# A nanobody interface on a Bacillus cereus group phage protein

## The target and its site

The target was a small phage protein from the Bacillus cereus group. Its site combined a β-strand with a neighboring helix, offering hydrophobic side chains bordered by charged ones.

Target sequence: MERQMDLREVKKKINESRVSKLQVELFNWNGDEDESGFDLMVNLLDSDGDLIKDMVVIEYKQEEEKQAQAEAKKIHKKLSEHYTWMEVKYTETHE

The starting binder was a nanobody (VHH) of 112 residues: EVQLVESGGGLVQAGGSLRLSCVASGIDISDDLMAWYRQPPGNERDWVATIFDESTYYADSVKGRFTVSRDNAKNTLYLQMNSLEPEDTATYYCWDLDNGIWGQGTLVTVSS

Predicted starting complex, target first:
């Protein structure tokens, strides 16, 4: 396989792990006083949209909501521009 | 063959430092989202740090003490670990999102 980053080879490697879609999720967990915040996750999904693995990528304090939202959207954009051959979803989830 | 190989783990006293390496073979990691995870004995694998597109991100428990970096010329991901604490004891894994692969891990033991 010569040098193009062969999209078929990359897709094959992802499919061997069954990953077919990505989802950037900003999860607002809402606990007691000092235990709320946001987790930025990159979720790996199969072709049916079922969760293969969730990966916390960044943690934020509750007071960092604006920063968390801005960075989550930036990561979603970067992943979408990088992984042009598959769907990269975005969601914000509240506990 | 496509693989990630971690190294640099070992026994170190609390307050000490280690640098972990993750050498990639058969792939070019220069533009990939790369991350470090750790698995404490008897526990689940926890996120430690991420590098993507020149940006770096850290778990709260390691922020200010650990630094993730990448040397594209050596196709290698690094984790510089300073001010180590016993709670940092774990097997450390590198992960490549683009290729969906993990390394086999390197053990770090921090003694009090």
């Amino acid at each position: 396989m010569e040098r193009q980053m062969d999209l078929r080879e990359v897709k094959k490697k992802i499919n061997e792990s069954r990953v077919s879609k990505l989802q950037v999720e900003l999860f607002n967990w809402n606990g007691d006083e000092d235990e709320s915040g946001f987790d930025l996750m990159v979720n790996l999904l199969d072709s049916d949209g079922d969760l293969i693995k969730d990966m916390v990528v960044i943690e934020y304090k509750q007071e960092e909501e604006k920063q968390a939202q801005a960075e989550a959207k930036k990561i979603h954009k970067k992943l979408s521009e990088h992984y042009t051959w598959m769907e990269v979803k975005y969601t914000e989830t509240h506990e | 063959e496509v693989q990630l190989v971690e190294s640099g783990g070992g026994l170190v006293q609390a307050g000490g430092s280690l640098r972990l390496s993750c050498v990639a073979s058969g792939i070019d990691i220069s533009d990939d989202l790369m991350a470090w995870y750790r698995q404490p004995p008897g526990n689940e694998r926890d996120w430690v740090a991420t590098i993507f597109d020149e940006s770096t991100y850290y778990a709260d428990s390691v922020k200010g003490r650990f630094t993730v970096s990448r040397d594209n010329a050596k196709n290698t991901l690094y984790l510089q670990m300073n001010s180590l604490e016993p709670e940092d004891t774990a097997t450390y894994y590198c992960w490549d999102l683009d290729n969906g692969i993990w390394g086999q891990g390197t053990l770090v033991t921090v003694s009090s």

Residues are numbered sequentially along each chain, not by an antibody scheme. All structures and changes in binding described here were computed, and none was measured.

In the starting model, the binder's Tyr37, Trp95 and Trp102 gathered around target Met55, and its Trp47 lay along the same strand at Val57, Ile58 and Glu59. CDR2 reached the target's helix at Ile75, Lys78 and Leu79, while Asp98 of CDR3 met target Tyr83. Each mutant was made from, and compared with, the best design so far, called the working design. Replaced residues always belong to the binder.

## CDR2 and the helical face

The first mutant combined Phe52→Leu and Tyr57→Arg. Phe52 had rested on target Lys78 and Leu79, and Tyr57 on target Ile58 and Ile75. With these replacements, predicted binding came out weaker than for the starting design. No reliable pose emerged. Both rings had covered largely aliphatic surface, which a smaller leucine and a charged arginine may have covered less well.

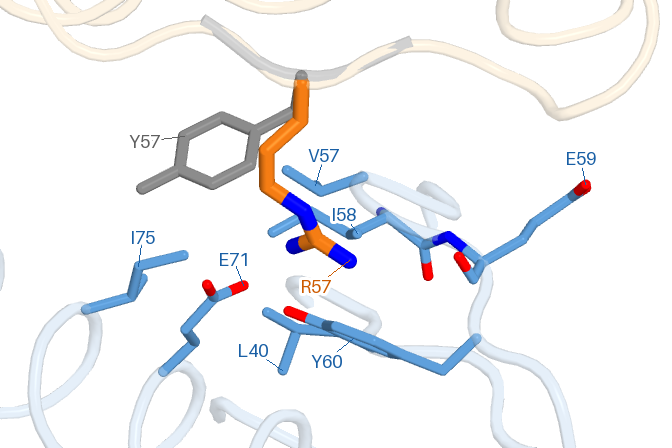
Tyr57→Arg laid onto the earlier pose near target Ile58, Glu71 and Ile75, with the old side chain gray, the new one orange and target residues blue. The close-ups each come from a single predicted structure, whose polar contacts are dashed; the text counts only contacts that most of the models share.

Asp31→Gln altered a CDR1 residue that only grazed target His82. Applied to the working design, it was predicted to be roughly binding-neutral and was not kept. The pose shifted, and Gln31 found no lasting partner, suggesting that the aspartate's charge had contributed little.

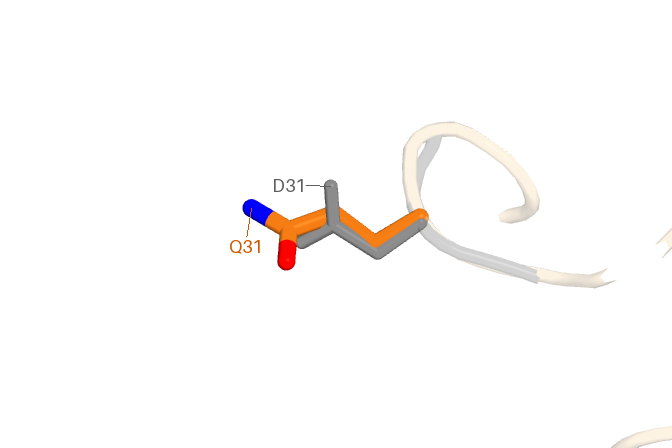
Asp31→Gln, with the old binder laid onto the new pose and no target residue near enough to draw.

Tyr57→Asp was paired with Leu97→Ala. The tyrosine had spanned target Ile58 and Ile75, while the CDR3 leucine lightly touched target Leu44, Leu79 and Tyr83. This mutant gave a loss in predicted affinity and could not be placed with confidence. Both replacements removed nonpolar surface, and one put a carboxylate beside isoleucines, so either could have been responsible.

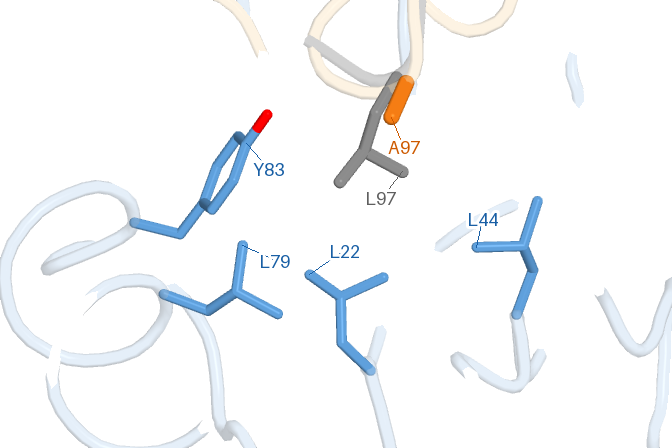
Leu97→Ala laid onto the earlier pose, among target Leu22, Leu44, Leu79 and Tyr83.

## CDR3 and the neighboring loops

The next mutant carried Tyr57→Pro, at the contact with target Ile58 and Ile75, and Asn99→Glu, at a position with no steady partner. The pair reduced modelled affinity for the target, and the binding mode was uncertain. Proline lacks tyrosine's reach and constrains the backbone, a plausible cause, although the added charge at position 99 could not be excluded.

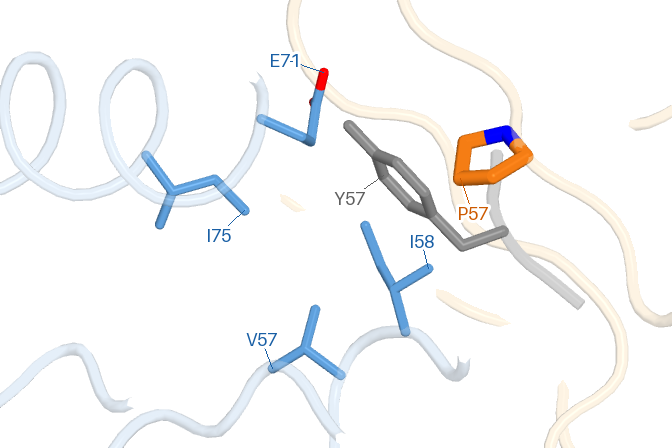
Tyr57→Pro beside target Val57, Ile58, Glu71 and Ile75.

Ile27→Tyr and Asn99→Thr changed two peripheral residues: Ile27 brushed target Lys13, and Asn99 made no consistent contact. With both, computed binding came out far stronger, and this mutant became the working design.

In the shifted pose, Tyr27 only skimmed target Lys12, while the backbone of Thr99 formed a hydrogen bond with the backbone of target Asn15. Binder Asp60 gained a salt bridge to target Lys61, and binder Asp98 ceased to pack against target Tyr83. Since the new hydrogen bond used main-chain atoms, the β-branched threonine may have acted through loop shape, but its contribution could not be separated from the tyrosine's.

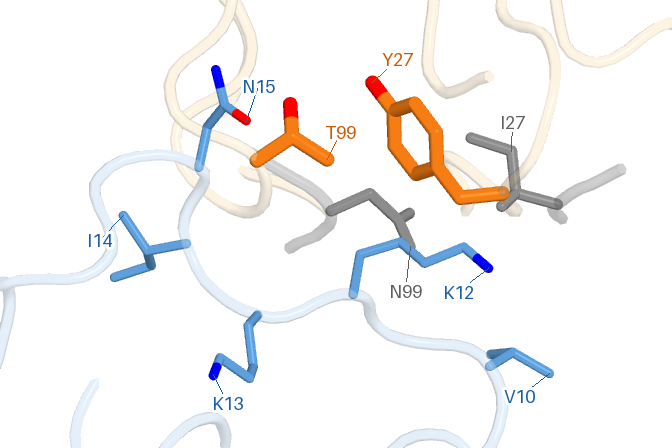
Asn99→Thr and Ile27→Tyr with target Val10, Lys12, Lys13, Ile14 and Asn15.

Phe52→Tyr and Tyr57→Asp followed. Phe52 now lay against target Ile75, Lys78 and Leu79, and Tyr57 against target Ile58 and Glu71, with a hydrogen bond to the latter. Applied to the working design, the pair strongly disfavored predicted binding, leaving no trustworthy pose. An aspartate might have been repelled by target Glu71, and a hydroxyl at binder position 52 might have been costly to bury.

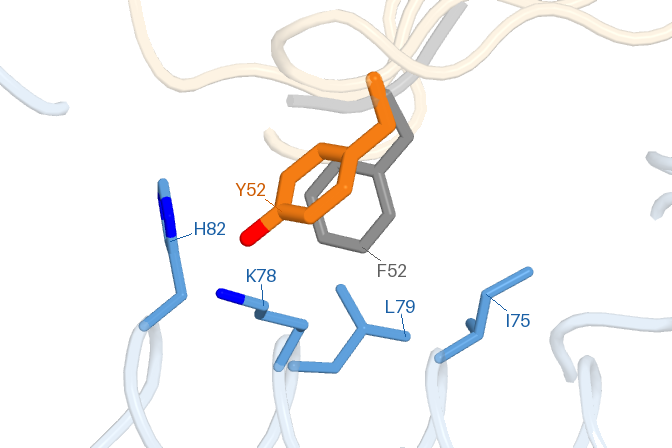
Phe52→Tyr laid onto the earlier pose beside target Ile75, Lys78, Leu79 and His82.

Asp32→Trp and Leu97→Tyr introduced two aromatic rings. Asp32 had been in marginal contact with target His82, whereas Leu97 sat against target Val42 and Leu79. The mutant showed a large loss in predicted affinity. Its position on the target was unresolved, but crowding was a reasonable inference, since a space suited to leucine need not accept a longer, rigid ring. The bulky tryptophan may also have interfered.

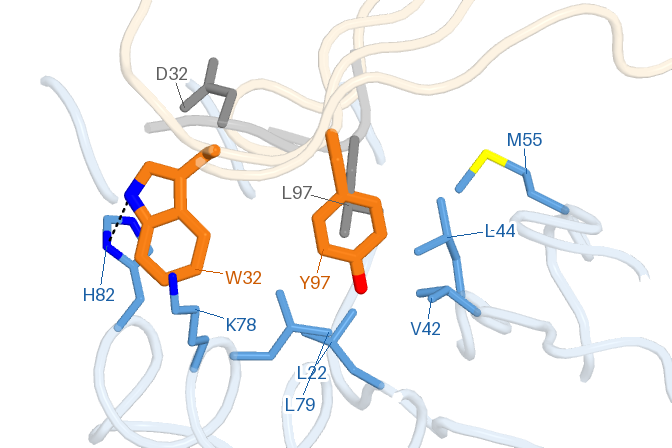
Leu97→Tyr and Asp32→Trp among target residues including Val42, Leu44, Leu79 and His82.

Asp53→Trp and Thr99→Gln replaced, respectively, the salt-bridge partner of target Lys78 and the backbone partner of target Asn15. Together they sharply reduced computed affinity, and no dependable complex was obtained. Tryptophan cannot form a salt bridge, and glutamine, though able to make the same backbone bond, may have favored another loop conformation.

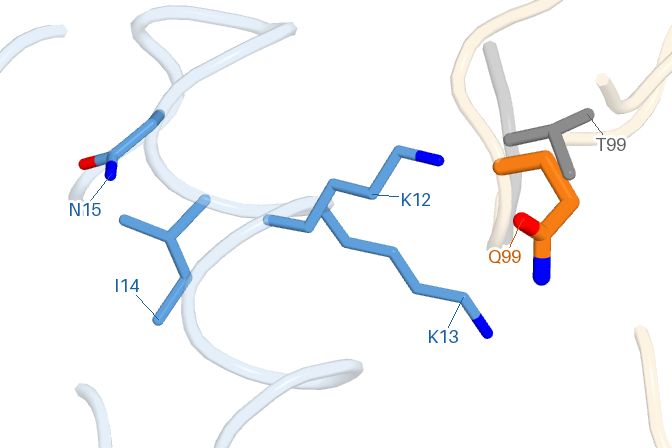
Thr99→Gln beside target Lys12, Lys13, Ile14 and Asn15.

## The central strand and its margins

Tyr57→Arg was next combined with Trp95→Phe. Tyr57 had contacted target Ile58 and hydrogen-bonded to Glu71, while Trp95 lay on target Met55. With these replacements, binding was predicted to be far weaker than for the working design. No clear pose showed whether arginine could pair with target Glu71. Any such attraction apparently failed to offset the reduced aromatic surface.

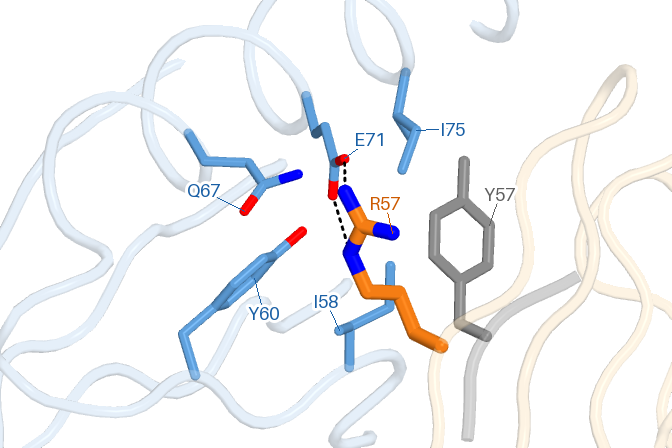
Tyr57→Arg near target Ile58, Tyr60, Gln67, Glu71 and Ile75.

Asp31→Asn and Asp32→Ile removed adjacent negative charges from CDR1, where each aspartate had just reached target His82. Applied to the working design, they favored predicted binding, and both were carried forward.

Asn31 had no stable contact, and Ile32 still only grazed the histidine. The pose moved, however, bringing binder Tyr27 onto target Met5, binder Leu97 onto target Tyr83, and binder Asp98 onto target Val10. A less charged, more hydrophobic loop may have let the binder settle differently. The earlier neutrality of Asp31→Gln pointed toward position 32, without isolating it.

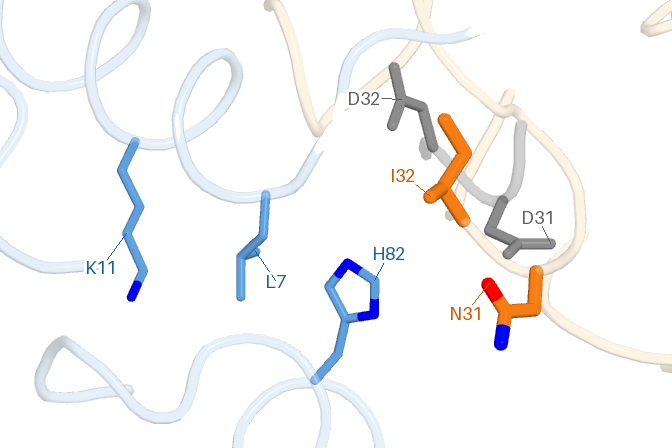
Asp32→Ile and Asp31→Asn with target Leu7, Lys11 and His82.

Asp53→Glu lengthened the residue paired with target Lys78, and Trp95→Phe shrank a ring lying on target Met55. The result was a large loss in predicted affinity.

Glu53 kept the salt bridge, and Phe95 contacted target Leu44 as well as Met55. In the altered pose, however, binder Leu33 slid from target Val57 to Met55, and binder Trp47 and Thr50 lost their hydrogen bonds to the backbone of target Val57. New contacts, including a hydrogen bond from binder Tyr57 to target Glu71, evidently did not compensate. Even conservative replacements seemed able to upset the alignment along the strand.

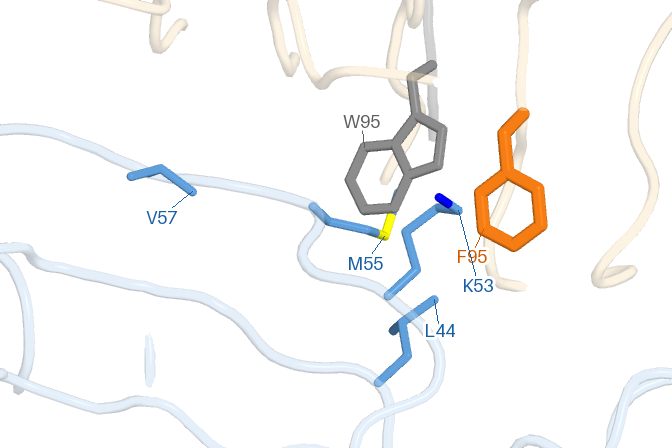
Trp95→Phe beside target Leu44, Lys53, Met55 and Val57.

Asn31→Arg came with Thr50→Ala. Asn31 lacked a regular partner, while Thr50 hydrogen-bonded to the backbone of target Val57. The pair greatly reduced expected affinity for the target.

After a shift in pose, Arg31 made only glancing contact with target His82, as did Ala50 with target Met55 and Val56. Binder Leu33 left target Val57 for Met55 and Tyr83, binder Tyr37 lost its bond to the backbone of target Val56, and binder Tyr27 left target Met5. Alanine has no hydroxyl, so the loss of an anchor on the strand was a likely cause, though arginine may have shared in the effect.

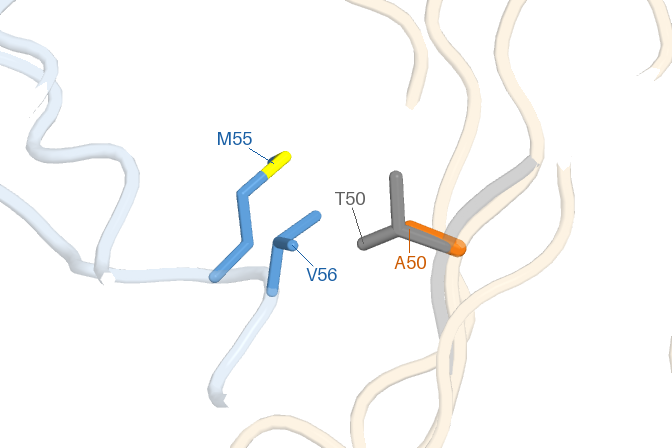
Thr50→Ala near target Met55 and Val56, with the old binder laid onto the new pose.

Ile32→Asp restored the original residue at the fringe of target His82, and Tyr57→Phe removed the hydroxyl from a ring then resting on target Ile58. With both, modelled binding came out much weaker.

Asp32 formed a salt bridge with target Arg3, and Phe57 touched target Ile58 and Glu71. Yet the packing against target Met5, Tyr83 and Val10, which had appeared when Ile32 was introduced, disappeared. This reversal suggested that isoleucine supported contacts beyond its own, although the missing hydroxyl may also have mattered.

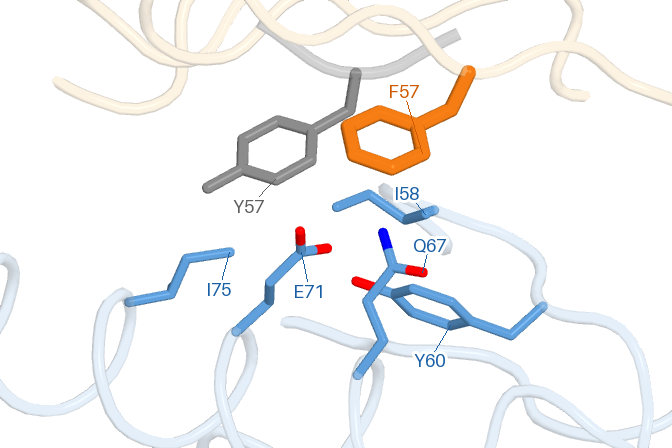
Tyr57→Phe near target Ile58, Tyr60, Gln67, Glu71 and Ile75.

## The target's N-terminus and the patch beneath CDR3

Tyr27→Phe and Leu97→Gly altered the ring on target Met5 and the side chain lodged against target Val42, Leu79 and Tyr83. Applied to the working design, they heavily disfavored computed binding, and the pose was indeterminate. Glycine would leave that hydrophobic patch uncovered and loosen CDR3, which seemed more disruptive than losing a hydroxyl, but neither replacement was tested alone.

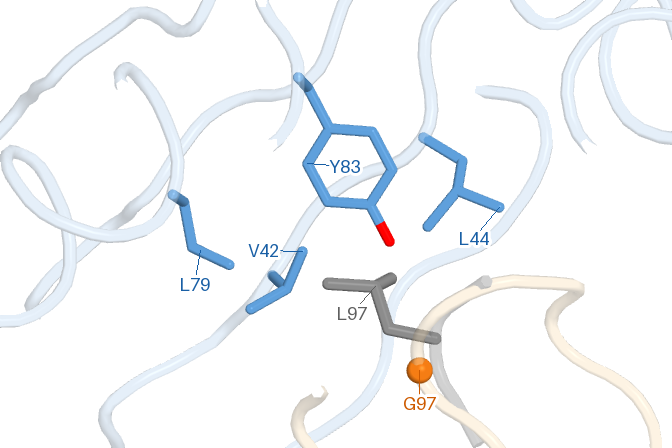
Leu97→Gly laid onto the earlier pose among target Val42, Leu44, Leu79 and Tyr83.

Tyr57→Arg, at the contact with target Ile58, was then joined to Leu97→Pro, over target Val42, Leu79 and Tyr83. This mutant gave a steep loss in predicted affinity, with no convincing placement. Proline may have distorted CDR3 and covered the patch poorly, while arginine again brought charge to a largely nonpolar contact.

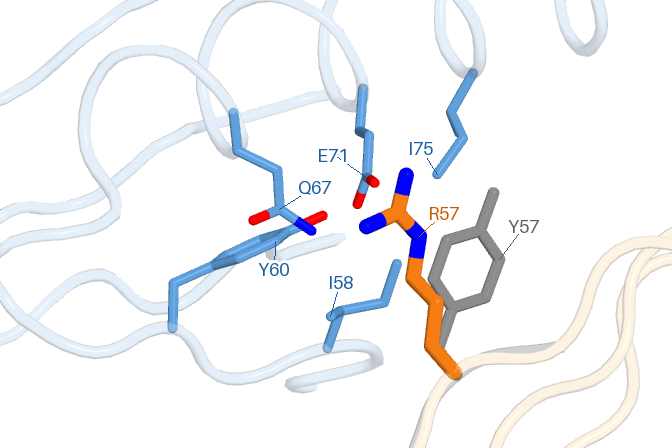
Tyr57→Arg laid onto the earlier pose near target Ile58, Glu71 and Ile75.

Asp28→Thr changed a CDR1 residue that both leaned on and hydrogen-bonded to target Gln4. The replacement enhanced predicted affinity for the target and entered the working design.

Thr28 only brushed target Arg3 and Met5. Elsewhere, binder Ile32, Trp47 and Thr50 gained packing against target His82, Val56 and Val57, respectively, while binder Phe52 lost target Leu79. The gain belonged to this single replacement, but its local contacts did not explain it. Releasing target Gln4 may have allowed a closer fit elsewhere.

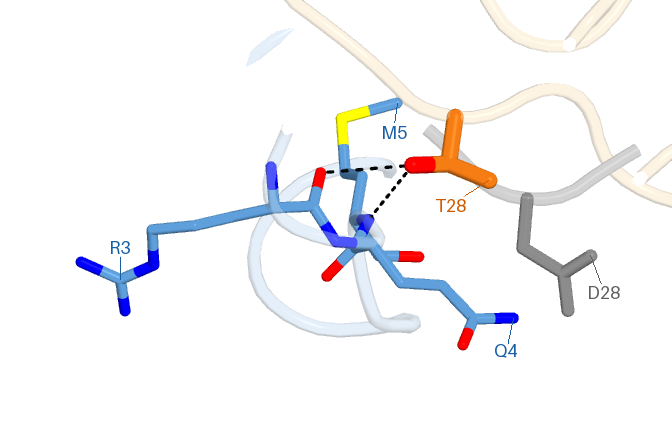
Asp28→Thr beside target Arg3, Gln4 and Met5.

## The CDR2 turn

Ser55→Asn enlarged a residue in faint contact with target Lys74. With it, predicted binding came out about equal to that of the working design, and serine was retained. Asn55 made no persistent contact, consistent with a peripheral position that accepted either small polar residue.

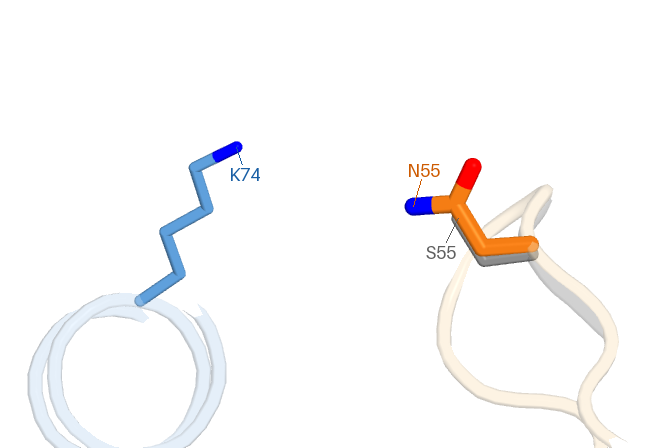
Ser55→Asn near target Lys74.

Thr50→Val was combined with Ser55→Leu. Thr50 had lain against target Val57 and bonded to its backbone, while Ser55 grazed target Lys74. The pair greatly reduced modelled affinity.

The pose shifted, leaving Val50 on target Met55 and Val56, and Leu55 loosely touching target Lys74, Ile75 and Lys78. Binder Leu33 again traded target Val57 for Tyr83, and binder Ile32 and Tyr37 lost their packing against target His82 and Met55, respectively. Valine resembles threonine in shape but lacks its hydroxyl. The similar rearrangement with Ala50 therefore implicated that hydrogen bond, although both mutants carried a second replacement.

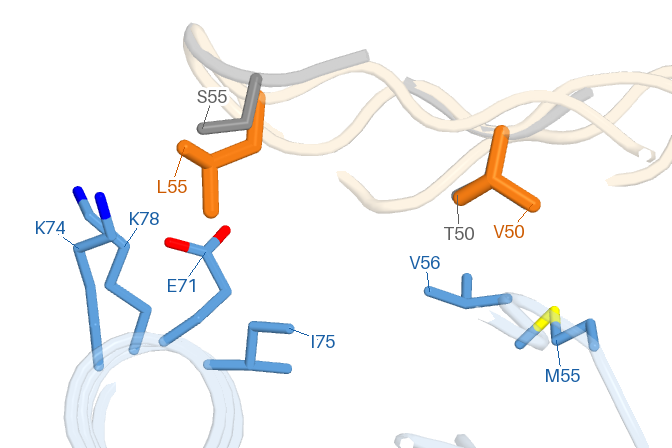
Thr50→Val and Ser55→Leu near target Met55, Val56, Lys74, Ile75 and Lys78, with the old binder laid onto the new pose.

Ser55→Arg and Tyr57→Leu changed the serine bordering target Lys74 and the ring that contacted target Ile58 and hydrogen-bonded to Glu71. Applied to the working design, they strongly disfavored predicted binding, and no secure pose was found. Hydrophobicity alone may have been insufficient at binder position 57, and Arg55 may have been repelled by the target's nearby lysines.

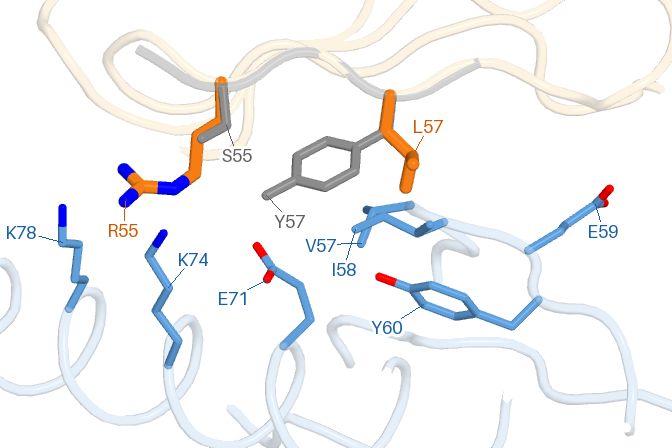
Tyr57→Leu and Ser55→Arg laid onto the earlier pose near target Ile58, Glu71, Lys74 and Lys78.

## The interface as a whole

The best design carried Ile27→Tyr, Asp28→Thr, Asp31→Asn, Asp32→Ile and Asn99→Thr. It was predicted to bind far better than the starting nanobody, and its interface was modelled with confidence.

Final sequence: EVQLVESGGGLVQAGGSLRLSCVASGYTISNILMAWYRQPPGNERDWVATIFDESTYYADSVKGRFTVSRDNAKNTLYLQMNSLEPEDTATYYCWDLDTGIWGQGTLVTVSS

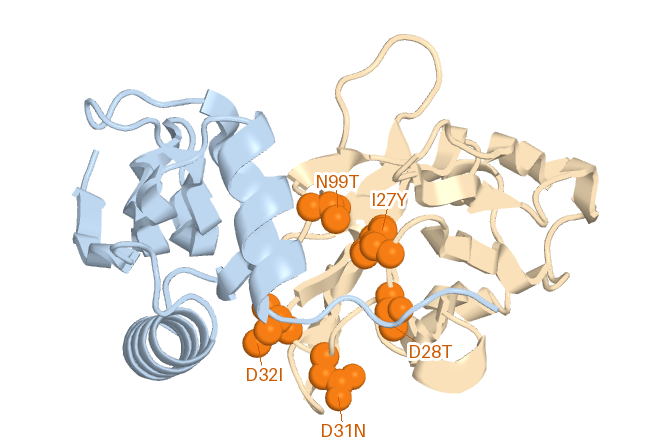
The final complex, with the target pale blue, the binder pale orange and side chains that differ from the start as orange spheres.

The predictions favored preserving the center of the interface and adjusting its margins. Along the target's strand, this meant aromatic binder residues at 37, 95 and 102 around Met55, with binder Tyr37, Trp47 and Thr50 hydrogen-bonding to the backbone at Val56 or Val57. Toward the helix, it meant binder Phe52 on target Ile75 and Lys78, and binder Tyr57 between target Ile58 and Glu71. A medium-sized aliphatic side chain, binder Leu97, covered target Val42, Leu79 and Tyr83, and the binder's acidic Asp53 and Asp60 paired with target Lys78 and Lys61.

At the margins, the predictions favored threonine at binder position 99 and a less acidic CDR1, with Thr28, Tyr27 on target Met5, and Ile32 on target His82. They argued against removing the hydroxyl at binder position 50, shrinking Trp95, or replacing Phe52, Asp53, Tyr57 or Leu97, though all of these cautions rest on paired replacements. A new local contact, even a salt bridge, was not favored when it came at the expense of the wider fit.